Designing a nanobody against the ribonuclease VapC

An arginine on a helix of the bacterial ribonuclease VapC was the most distinctive residue of this binding site, contacted by two loops of the starting nanobody. Beside it lay a hydrophobic strip of methionine, valine and leucine, bordered by charged and polar groups.

Target sequence: MASSLALAWGLPDEASGRADRLLPRASGKNAFWVPALWWYEIANALTMARRRRRLVEADRSRLIELYRVLPIQTDAVLNTETIRMLQVLADEYGLSAYDAAYLELAQRRGLGLATLDRRLGQAAREAGVNLIPL

Starting nanobody, 122 residues: QVQLVESGGGSVQPGESLRLSCQASGRIYLTYSVAWYRQAPGKQRELVARIGFYGNTKYGDSAWGRFTISRDNTRNTVYLQMTSLNVEDTAVYYCNGRFVLSPNTVRLEDYWGRGTQVTVSS

In silico complex, binder last:
């Protein structure tokens, strides 16, 4: 079963450790779907962790290789209808449009949502999107 | 003005089936969701089923496996197909619509129908 993924692995924080529970589920049939935004968020998180010396360069390189081999599918659908729905969701649930993107993807592709963000998780429950246990 | 009209309620015997319809009228720009709720005497209103903009569905615990929500875009009508009805399904069934009414806003507005009675008795 595929999941919309709003979390990351291997960062030097407690949230990344909990995300590791998804790794055994990562197989060819259990793809993780992300909006393109997710990659920008990963790139930024790694950049900040290096700048603050919370991550050595070898660890950053290793994490990038991990993301390369995981079954991550990038959703590329973006048009005026998608943007409208992002605005509707953000307004309804008090989310940033960036967070709403994960919820919109889950709804459009019929996916569960994996997140550790409490506000996004609550929005998913209210919107009828199944949260993936972590 | 937006109006939701339910139909298809009535009296049936246990084990029988019934199909409810909800039709929305008025100026609607975007339909975010249409849902069926029910309320039995002395109980709280509870979700039965919801269908969203993309056709995504959610079922309440009491409805799962027996009821199916569907949408006919040609008729702008949402149906609730109820099977294997029992006396505990006796309630007033309400249609709820969540809409954006204008291209100039993203605000969802809630609308409710007046309800249709479903009675299951021997």
């Amino acid at each position: 079963m595929a999941s919309s993924l709003a979390l990351a692995w291997g960062l030097p924080d407690e949230a990344s450790g909990r995300a590791d529970r998804l790794l055994p589920r990562a197989s060819g049939k259990n793809a993780f779907w992300v909006p393109a935004l997710w990659w920008y968020e990963i790139a930024n998180a790694l950049t900040m962790a290096r700048r603050r010396r919370r991550l050595v360069e070898a660890d950053r390189s290793r994490l990038i290789e991990l993301y390369r081999v995981l079954p991550i599918q990038t959703d590329a659908v973006l048009n005026t209808e998608t943007i409208r729905m992002l605005q509707v969701l953000a307004d309804e649930y008090g989310l940033s449009a960036y967070d709403a993107a994960y919820l919109e993807l889950a709804q459009r592709r019929g996916l569960g949502l994996a997140t550790l963000d409490r506000r996004l998780g609550q929005a998913a429950r209210e919107a009828g999107v199944n949260l993936i246990p972590l | 003005q937006v109006q939701l009209v339910e139909s298809g309620g009535g009296s049936v015997q246990p084990g029988e089936s019934l199909r409810l319809s909800c039709q929305a009228s008025g100026r609607i720009y975007l339909t975010y969701s249409v849902a069926w709720y029910r309320q039995a005497p002395g109980k709280q209103r509870e979700l039965v089923a919801r269908i969203g903009f993309y056709g995504n569905t959610k079922y309440g615990d009491s409805a799962w496996g027996r009821f199916t929500i569907s949408r006919d875009n040609t008729r702008n009508t949402v149906y609730l197909q109820m099977t294997s009805l029992n006396v505990e399904d006796t309630a007033v069934y309400y249609c709820n619509g969540r809409f954006v009414l204008s291209p100039n806003t993203v605000r969802l507005e809630d609308y409710w129908g007046r309800g249709t009675q479903v009675t299951v008795s021997s």

Every structure and every verdict on binding here came from prediction, and none was measured. Residues are numbered sequentially along each chain, not by an antibody scheme.

That arginine, the target's Arg84, lay against the binder's CDR1 loop and hydrogen bonded to the backbone of CDR3. CDR3 also covered the target's Val88 and Glu92, while CDR2 reached Glu104, Gln107 and Arg108. Each variant was built on and compared with the reference, the best design up to that point.

1. T105Y replaced a CDR3 threonine whose backbone hydrogen bonded to the target's Arg84. The variant was far inferior by the score and was dropped. It could not be placed reliably on the target. A backbone bond does not require a particular side chain, so the ring may have disturbed the shape of the loop.

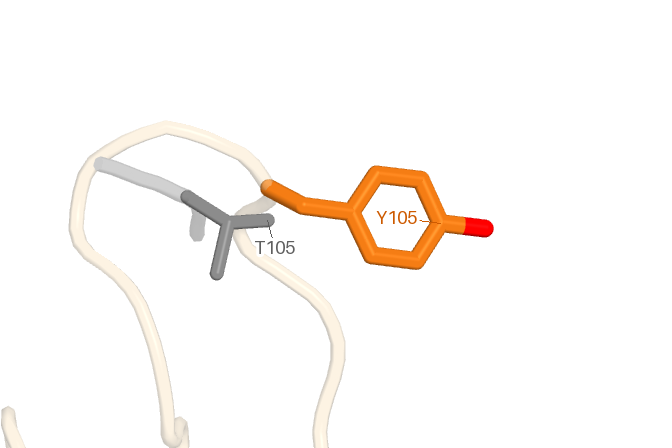
T105Y, with no target residue near enough to draw; close-ups show old side chains in gray, new ones in orange and target residues in blue. These views use one predicted model apiece and draw its polar contacts as dashes; the text goes by what most predictions agree on, which may be fewer bonds.

2. Y29S+F53Q exchanged two aromatic residues for polar ones. The binder's Tyr29 had rested against the target's Arg84, and its Phe53 against Glu81 and Met85. The pair was predicted to be helpful and became the reference. Ser29 hydrogen bonded to Arg84, while Gln53 kept the Met85 contact and bonded to the target's Gln107. In CDR3, a backbone bond to Arg84 moved from Pro103 to Ser102. Polar side chains plausibly suited these polar neighbors, though neither replacement could be credited alone.

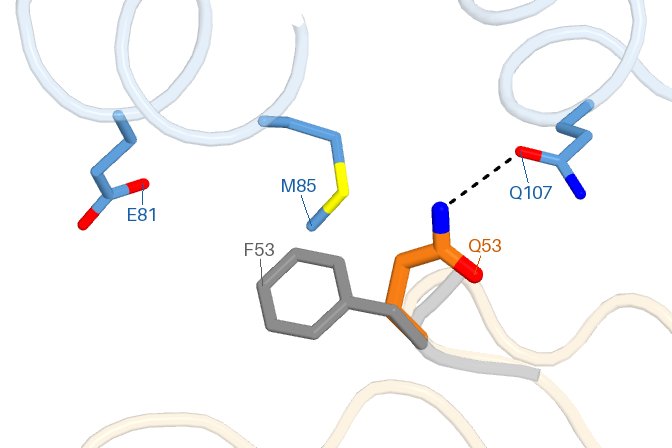
F53Q with the target's Glu81, Met85 and Gln107.

3. T105Y was tried on the new reference, where the binder's Thr105 still made its backbone bond to the target's Arg84. Again the replacement was predicted to be very harmful, and it was discarded. No dependable complex emerged, which suggested a problem local to CDR3 that the changes in the other loops did not relieve.

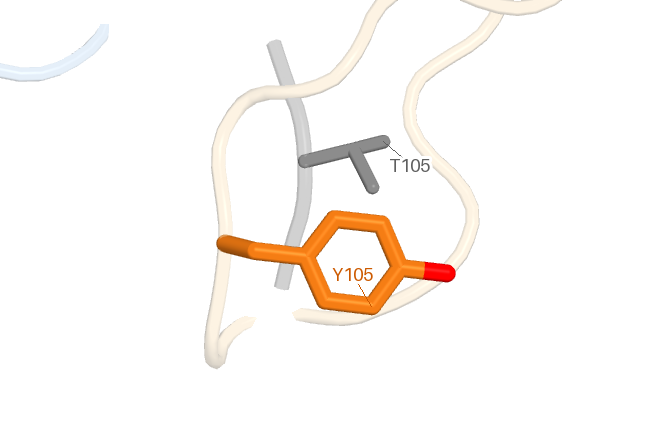
T105Y, with no target residue close enough to be shown.

4. R98K changed the CDR3 arginine that formed a salt bridge with the target's Glu92. This variant was superior by the score and was carried forward. Lys98 made the same salt bridge, so the contacts did not explain the gain. Its smaller charged tip may simply have fitted more easily.

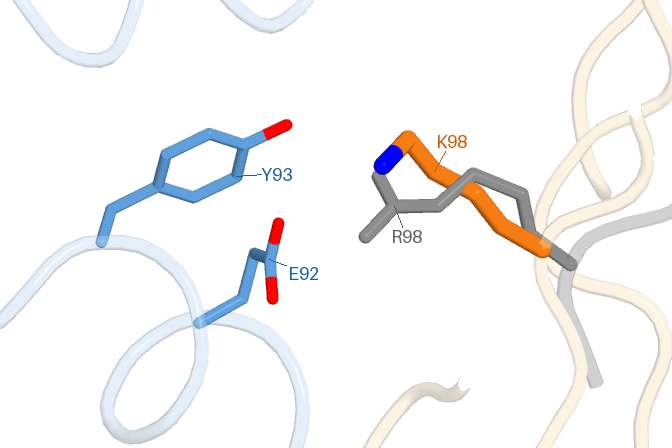
R98K beside the target's Glu92 and Tyr93.

5. K58Y replaced a CDR2 lysine that touched the target's Gly128 and hydrogen bonded to Asn130. The prediction was of great harm, so Lys58 stayed. The binding arrangement became uncertain. A rigid, neutral ring may have been a poor substitute for a flexible, positive side chain beside this target loop.

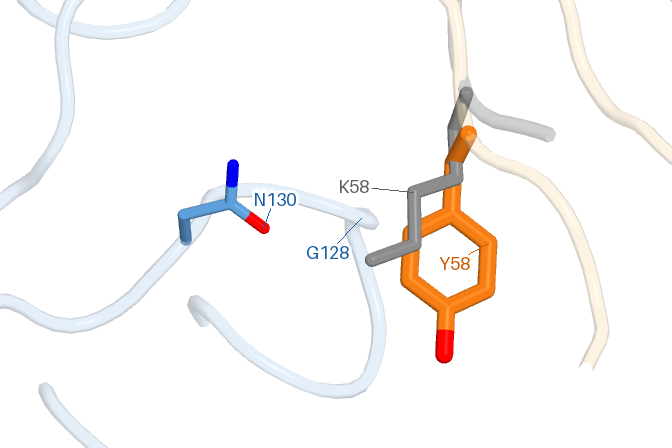
K58Y near the target's Gly128 and Asn130.

6. Y32F+K58R combined two conservative replacements. The binder's Tyr32 lay against the target's Met85 and Leu89 and hydrogen bonded to Tyr93 and Gln107, while Lys58 met Gly128 and Asn130. By the score the variant was far inferior, and it was set aside. It yielded no trustworthy model of the complex. Phenylalanine lacks the hydroxyl that tyrosine uses for hydrogen bonding, a plausible cause, but this variant could not separate the two replacements.

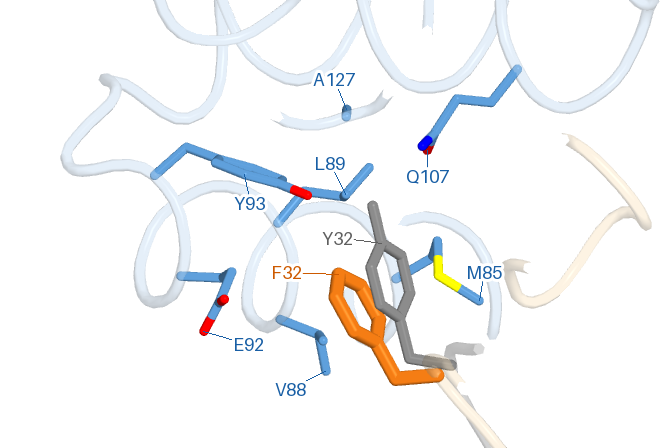
Y32F among target residues including Met85, Leu89, Tyr93 and Gln107.

7. L30Y+R50Y introduced two tyrosines. The binder's Leu30 had contacted the target's Arg84 and Met85, whereas Arg50 only grazed Glu126, Ala127 and Gly128. Together they were predicted to be very harmful, and neither was kept. The nanobody's position on the target was left unresolved. Crowding near Met85 or the loss of a positive charge near Glu126 could have been responsible.

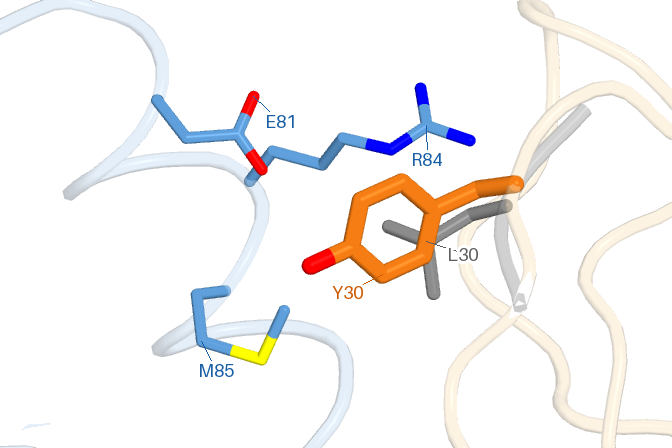
L30Y with the target's Glu81, Arg84 and Met85.

8. Q53E+Y54R put charges at adjacent CDR2 positions. Gln53 had touched the target's Met85 and bonded to Gln107, while Tyr54 bonded to Glu104 and leaned on Gln107 and Arg108. The reference held, since this variant was far inferior by the score. No credible binding mode appeared. Glutamate loses glutamine's ability to donate a hydrogen bond, and an arginine might have been repelled by the target's Arg108, so either could have contributed.

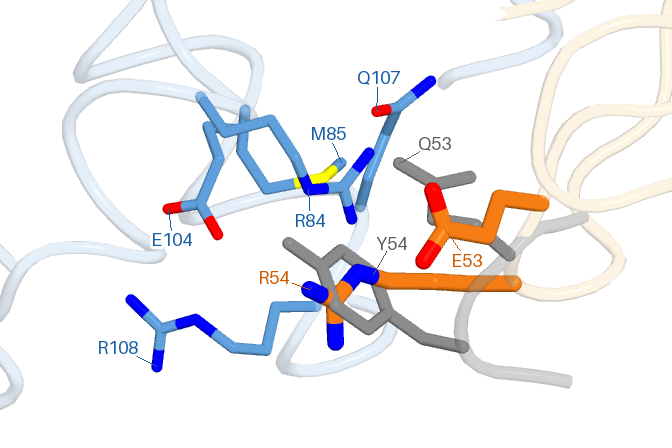
Q53E+Y54R with target residues including Met85, Glu104, Gln107 and Arg108.

9. L30S+Y32F altered two CDR1 residues. Leu30 sat against the target's Arg84 and Met85, and Tyr32 covered Met85 and Leu89 while bonding to Tyr93 and Gln107. The pair was predicted to be strongly harmful and was rejected. The complex could not be modelled with confidence. Both variants containing Y32F had now fared badly, casting suspicion on the missing hydroxyl, although serine also removed hydrophobic surface next to Met85.

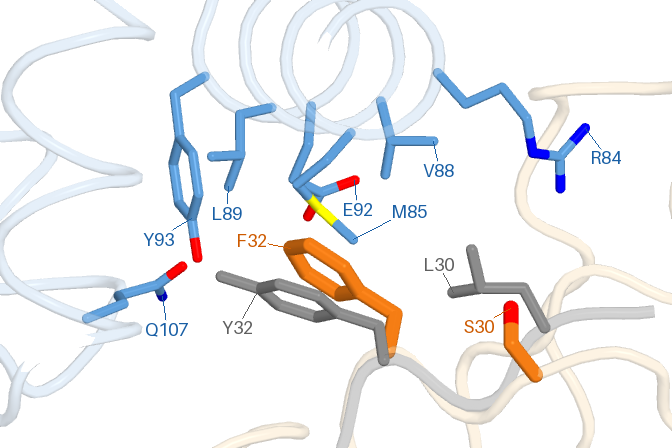
L30S+Y32F with target residues including Arg84, Met85, Leu89, Tyr93 and Gln107.

10. G52F added a ring at a CDR2 glycine that had no consistent contact with the target. It proved far superior by the score and became the reference. Phe52 settled against the target's Ala127 and Gly128, and the binder's Asn56 gained hydrogen bonds to the backbone of both. The binder's Tyr32 traded its nonpolar contact with Met85 for one with Tyr93, and Lys58 left Gly128. Alanine and glycine leave the backbone accessible, so the ring probably filled an open space and helped seat CDR2.

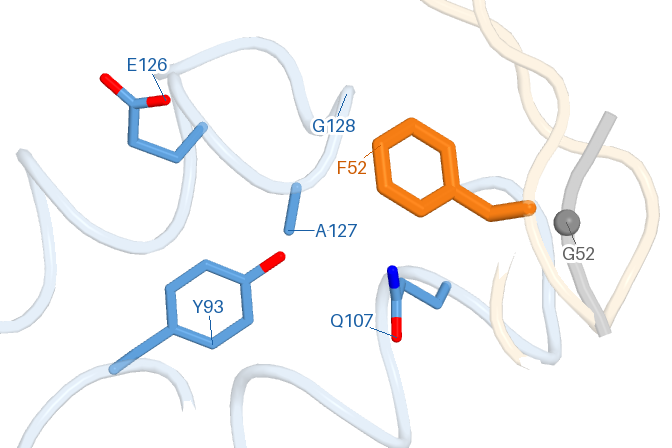
G52F with the target's Tyr93, Gln107, Glu126, Ala127 and Gly128.

11. L30R+Y54H changed the binder's Leu30, which touched the target's Met85, and Tyr54, which bonded to Glu104 and lay along Gln107 and Arg108. The combination was predicted to be harmful and was not adopted. Arg30 kept Met85 and gained a salt bridge with the target's Glu81, while the binder's Val106 picked up a contact with Arg84. His54 retained Gln107 and Arg108 but lost Glu104, perhaps because it was too short. The binder's Ser29, Asn56 and Lys58 also lost contacts with Arg84, Gln107 and Arg125, respectively. The new salt bridge apparently did not offset these losses, though the blame could not be divided.

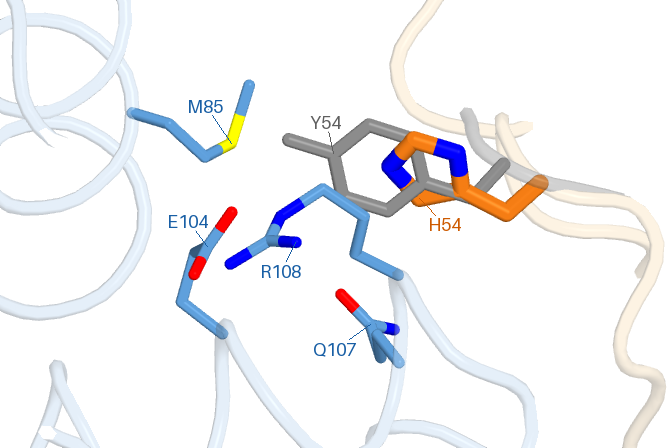
Y54H beside the target's Met85, Glu104, Gln107 and Arg108.

12. K58R replaced the binder's Lys58, which now hydrogen bonded to the backbone of the target's Arg125. The replacement was predicted to be harmless but offered no gain, so lysine remained. Arg58 lay against the target's Glu126 instead. Either long, positive side chain seemed acceptable here. This pointed further toward Y32F as the trouble in variant 6, although the reference had since changed.

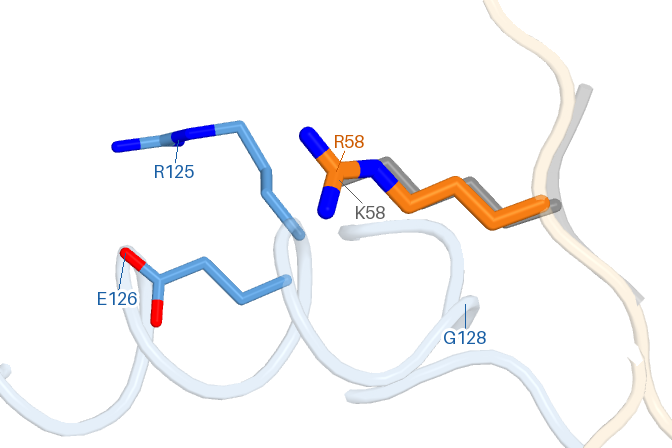
K58R with the target's Arg125, Glu126 and Gly128.

13. S29Y restored the original tyrosine in place of a serine that hydrogen bonded to the target's Arg84. The variant was about level by the score, and Ser29 was retained. Tyr29 rested against Arg84, and the CDR3 backbone bond returned from Ser102 to Pro103. Arg84 seemed to accept either partner, hinting that F53Q had supplied the gain in variant 2, though it was never tested alone.

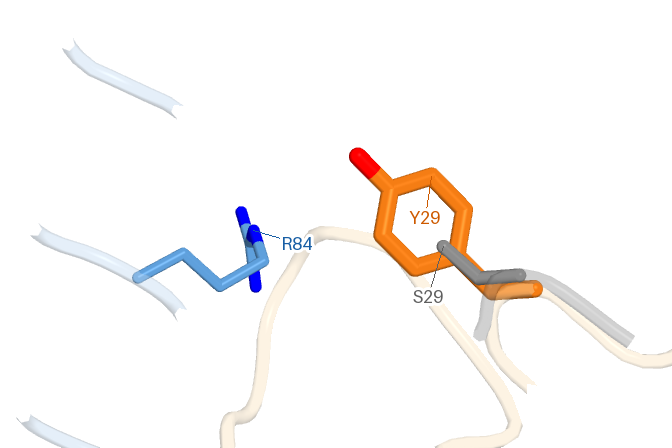
S29Y next to the target's Arg84.

14. F52L put a branched aliphatic side chain in place of the binder's ring that covered the target's Ala127 and Gly128. A large harmful effect was predicted, and Phe52 stayed. Leu52 touched the target's Gln107 instead. The binder's Gln53 lost Met85 and its bond to Gln107, and Tyr32 lost its nonpolar contact with Tyr93. Hydrophobicity alone appeared insufficient, and the ring's size and flatness probably supported the neighboring contacts.

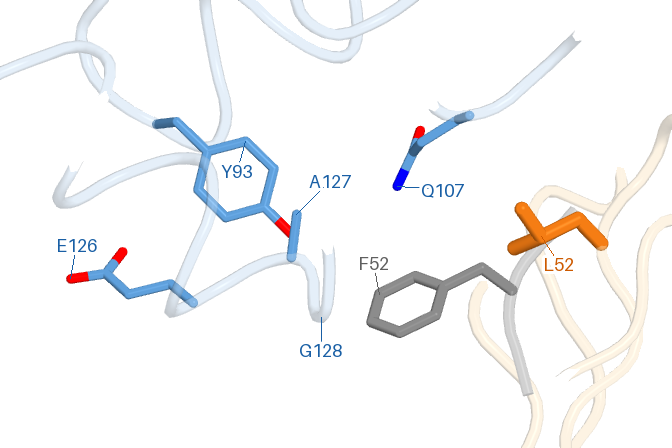
F52L with the target's Tyr93, Gln107, Glu126, Ala127 and Gly128.

15. S102T added a methyl group to a CDR3 serine whose backbone bonded to the target's Arg84. It was predicted to be harmless, with no advantage, and the reference was unchanged. Thr102 made the same bond, as might be expected when a small side chain change leaves a backbone interaction undisturbed.

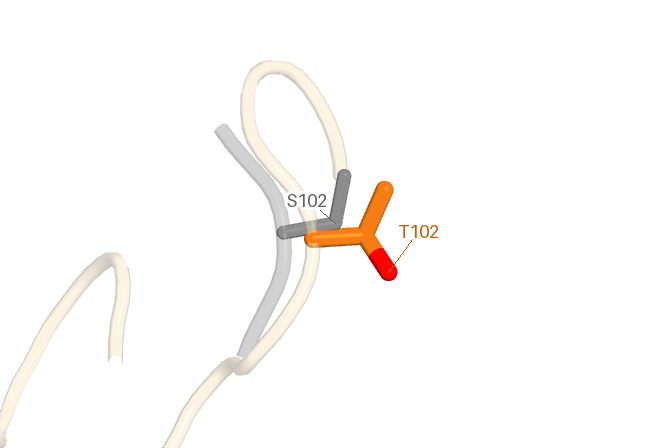
S102T, with no target residue within drawing range.

The best design was variant 10, carrying Y29S+G52F+F53Q+R98K. It was far superior to the start by the score, and its interface was predicted with confidence.

Final sequence: QVQLVESGGGSVQPGESLRLSCQASGRISLTYSVAWYRQAPGKQRELVARIFQYGNTKYGDSAWGRFTISRDNTRNTVYLQMTSLNVEDTAVYYCNGKFVLSPNTVRLEDYWGRGTQVTVSS

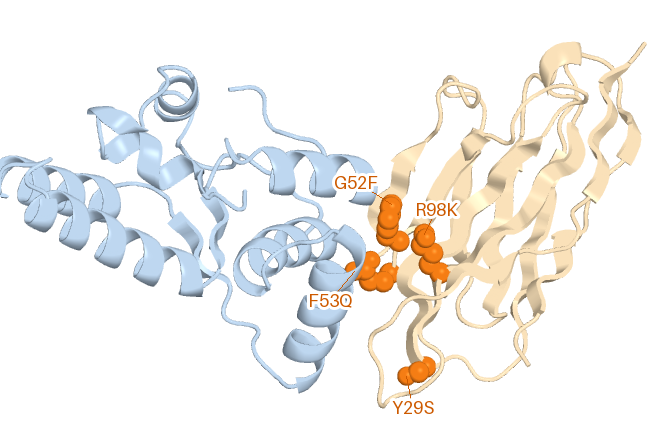
The whole final complex, with the target in pale blue, the binder in pale orange and side chains that differ from the start as orange spheres.

For this target, the predictions favored an aromatic ring at binder position 52, against the target's Ala127 and Gly128, with Asn56 bonding to their backbone. Around the target's Gln107 they favored side chains combining nonpolar surface with hydrogen bonding: Tyr32, Gln53 and Tyr54, the last also reaching Glu104. The target's Glu92 was better matched by lysine than arginine at position 98. The binder's Leu30 covered Met85, and its Val106 and Leu108 covered Val88, though none was varied alone.

The target's Arg84 was held by the CDR3 backbone at positions 102 and 105. Serine or threonine served at 102, serine or tyrosine at 29, and lysine or arginine at 58. The predictions argued against tyrosine at 105 or 58 and leucine at 52. Less certainly, because these replacements came in pairs, they also discouraged removing the Tyr32 hydroxyl, charging positions 53 and 54, shortening Tyr54, or replacing Leu30 or Arg50.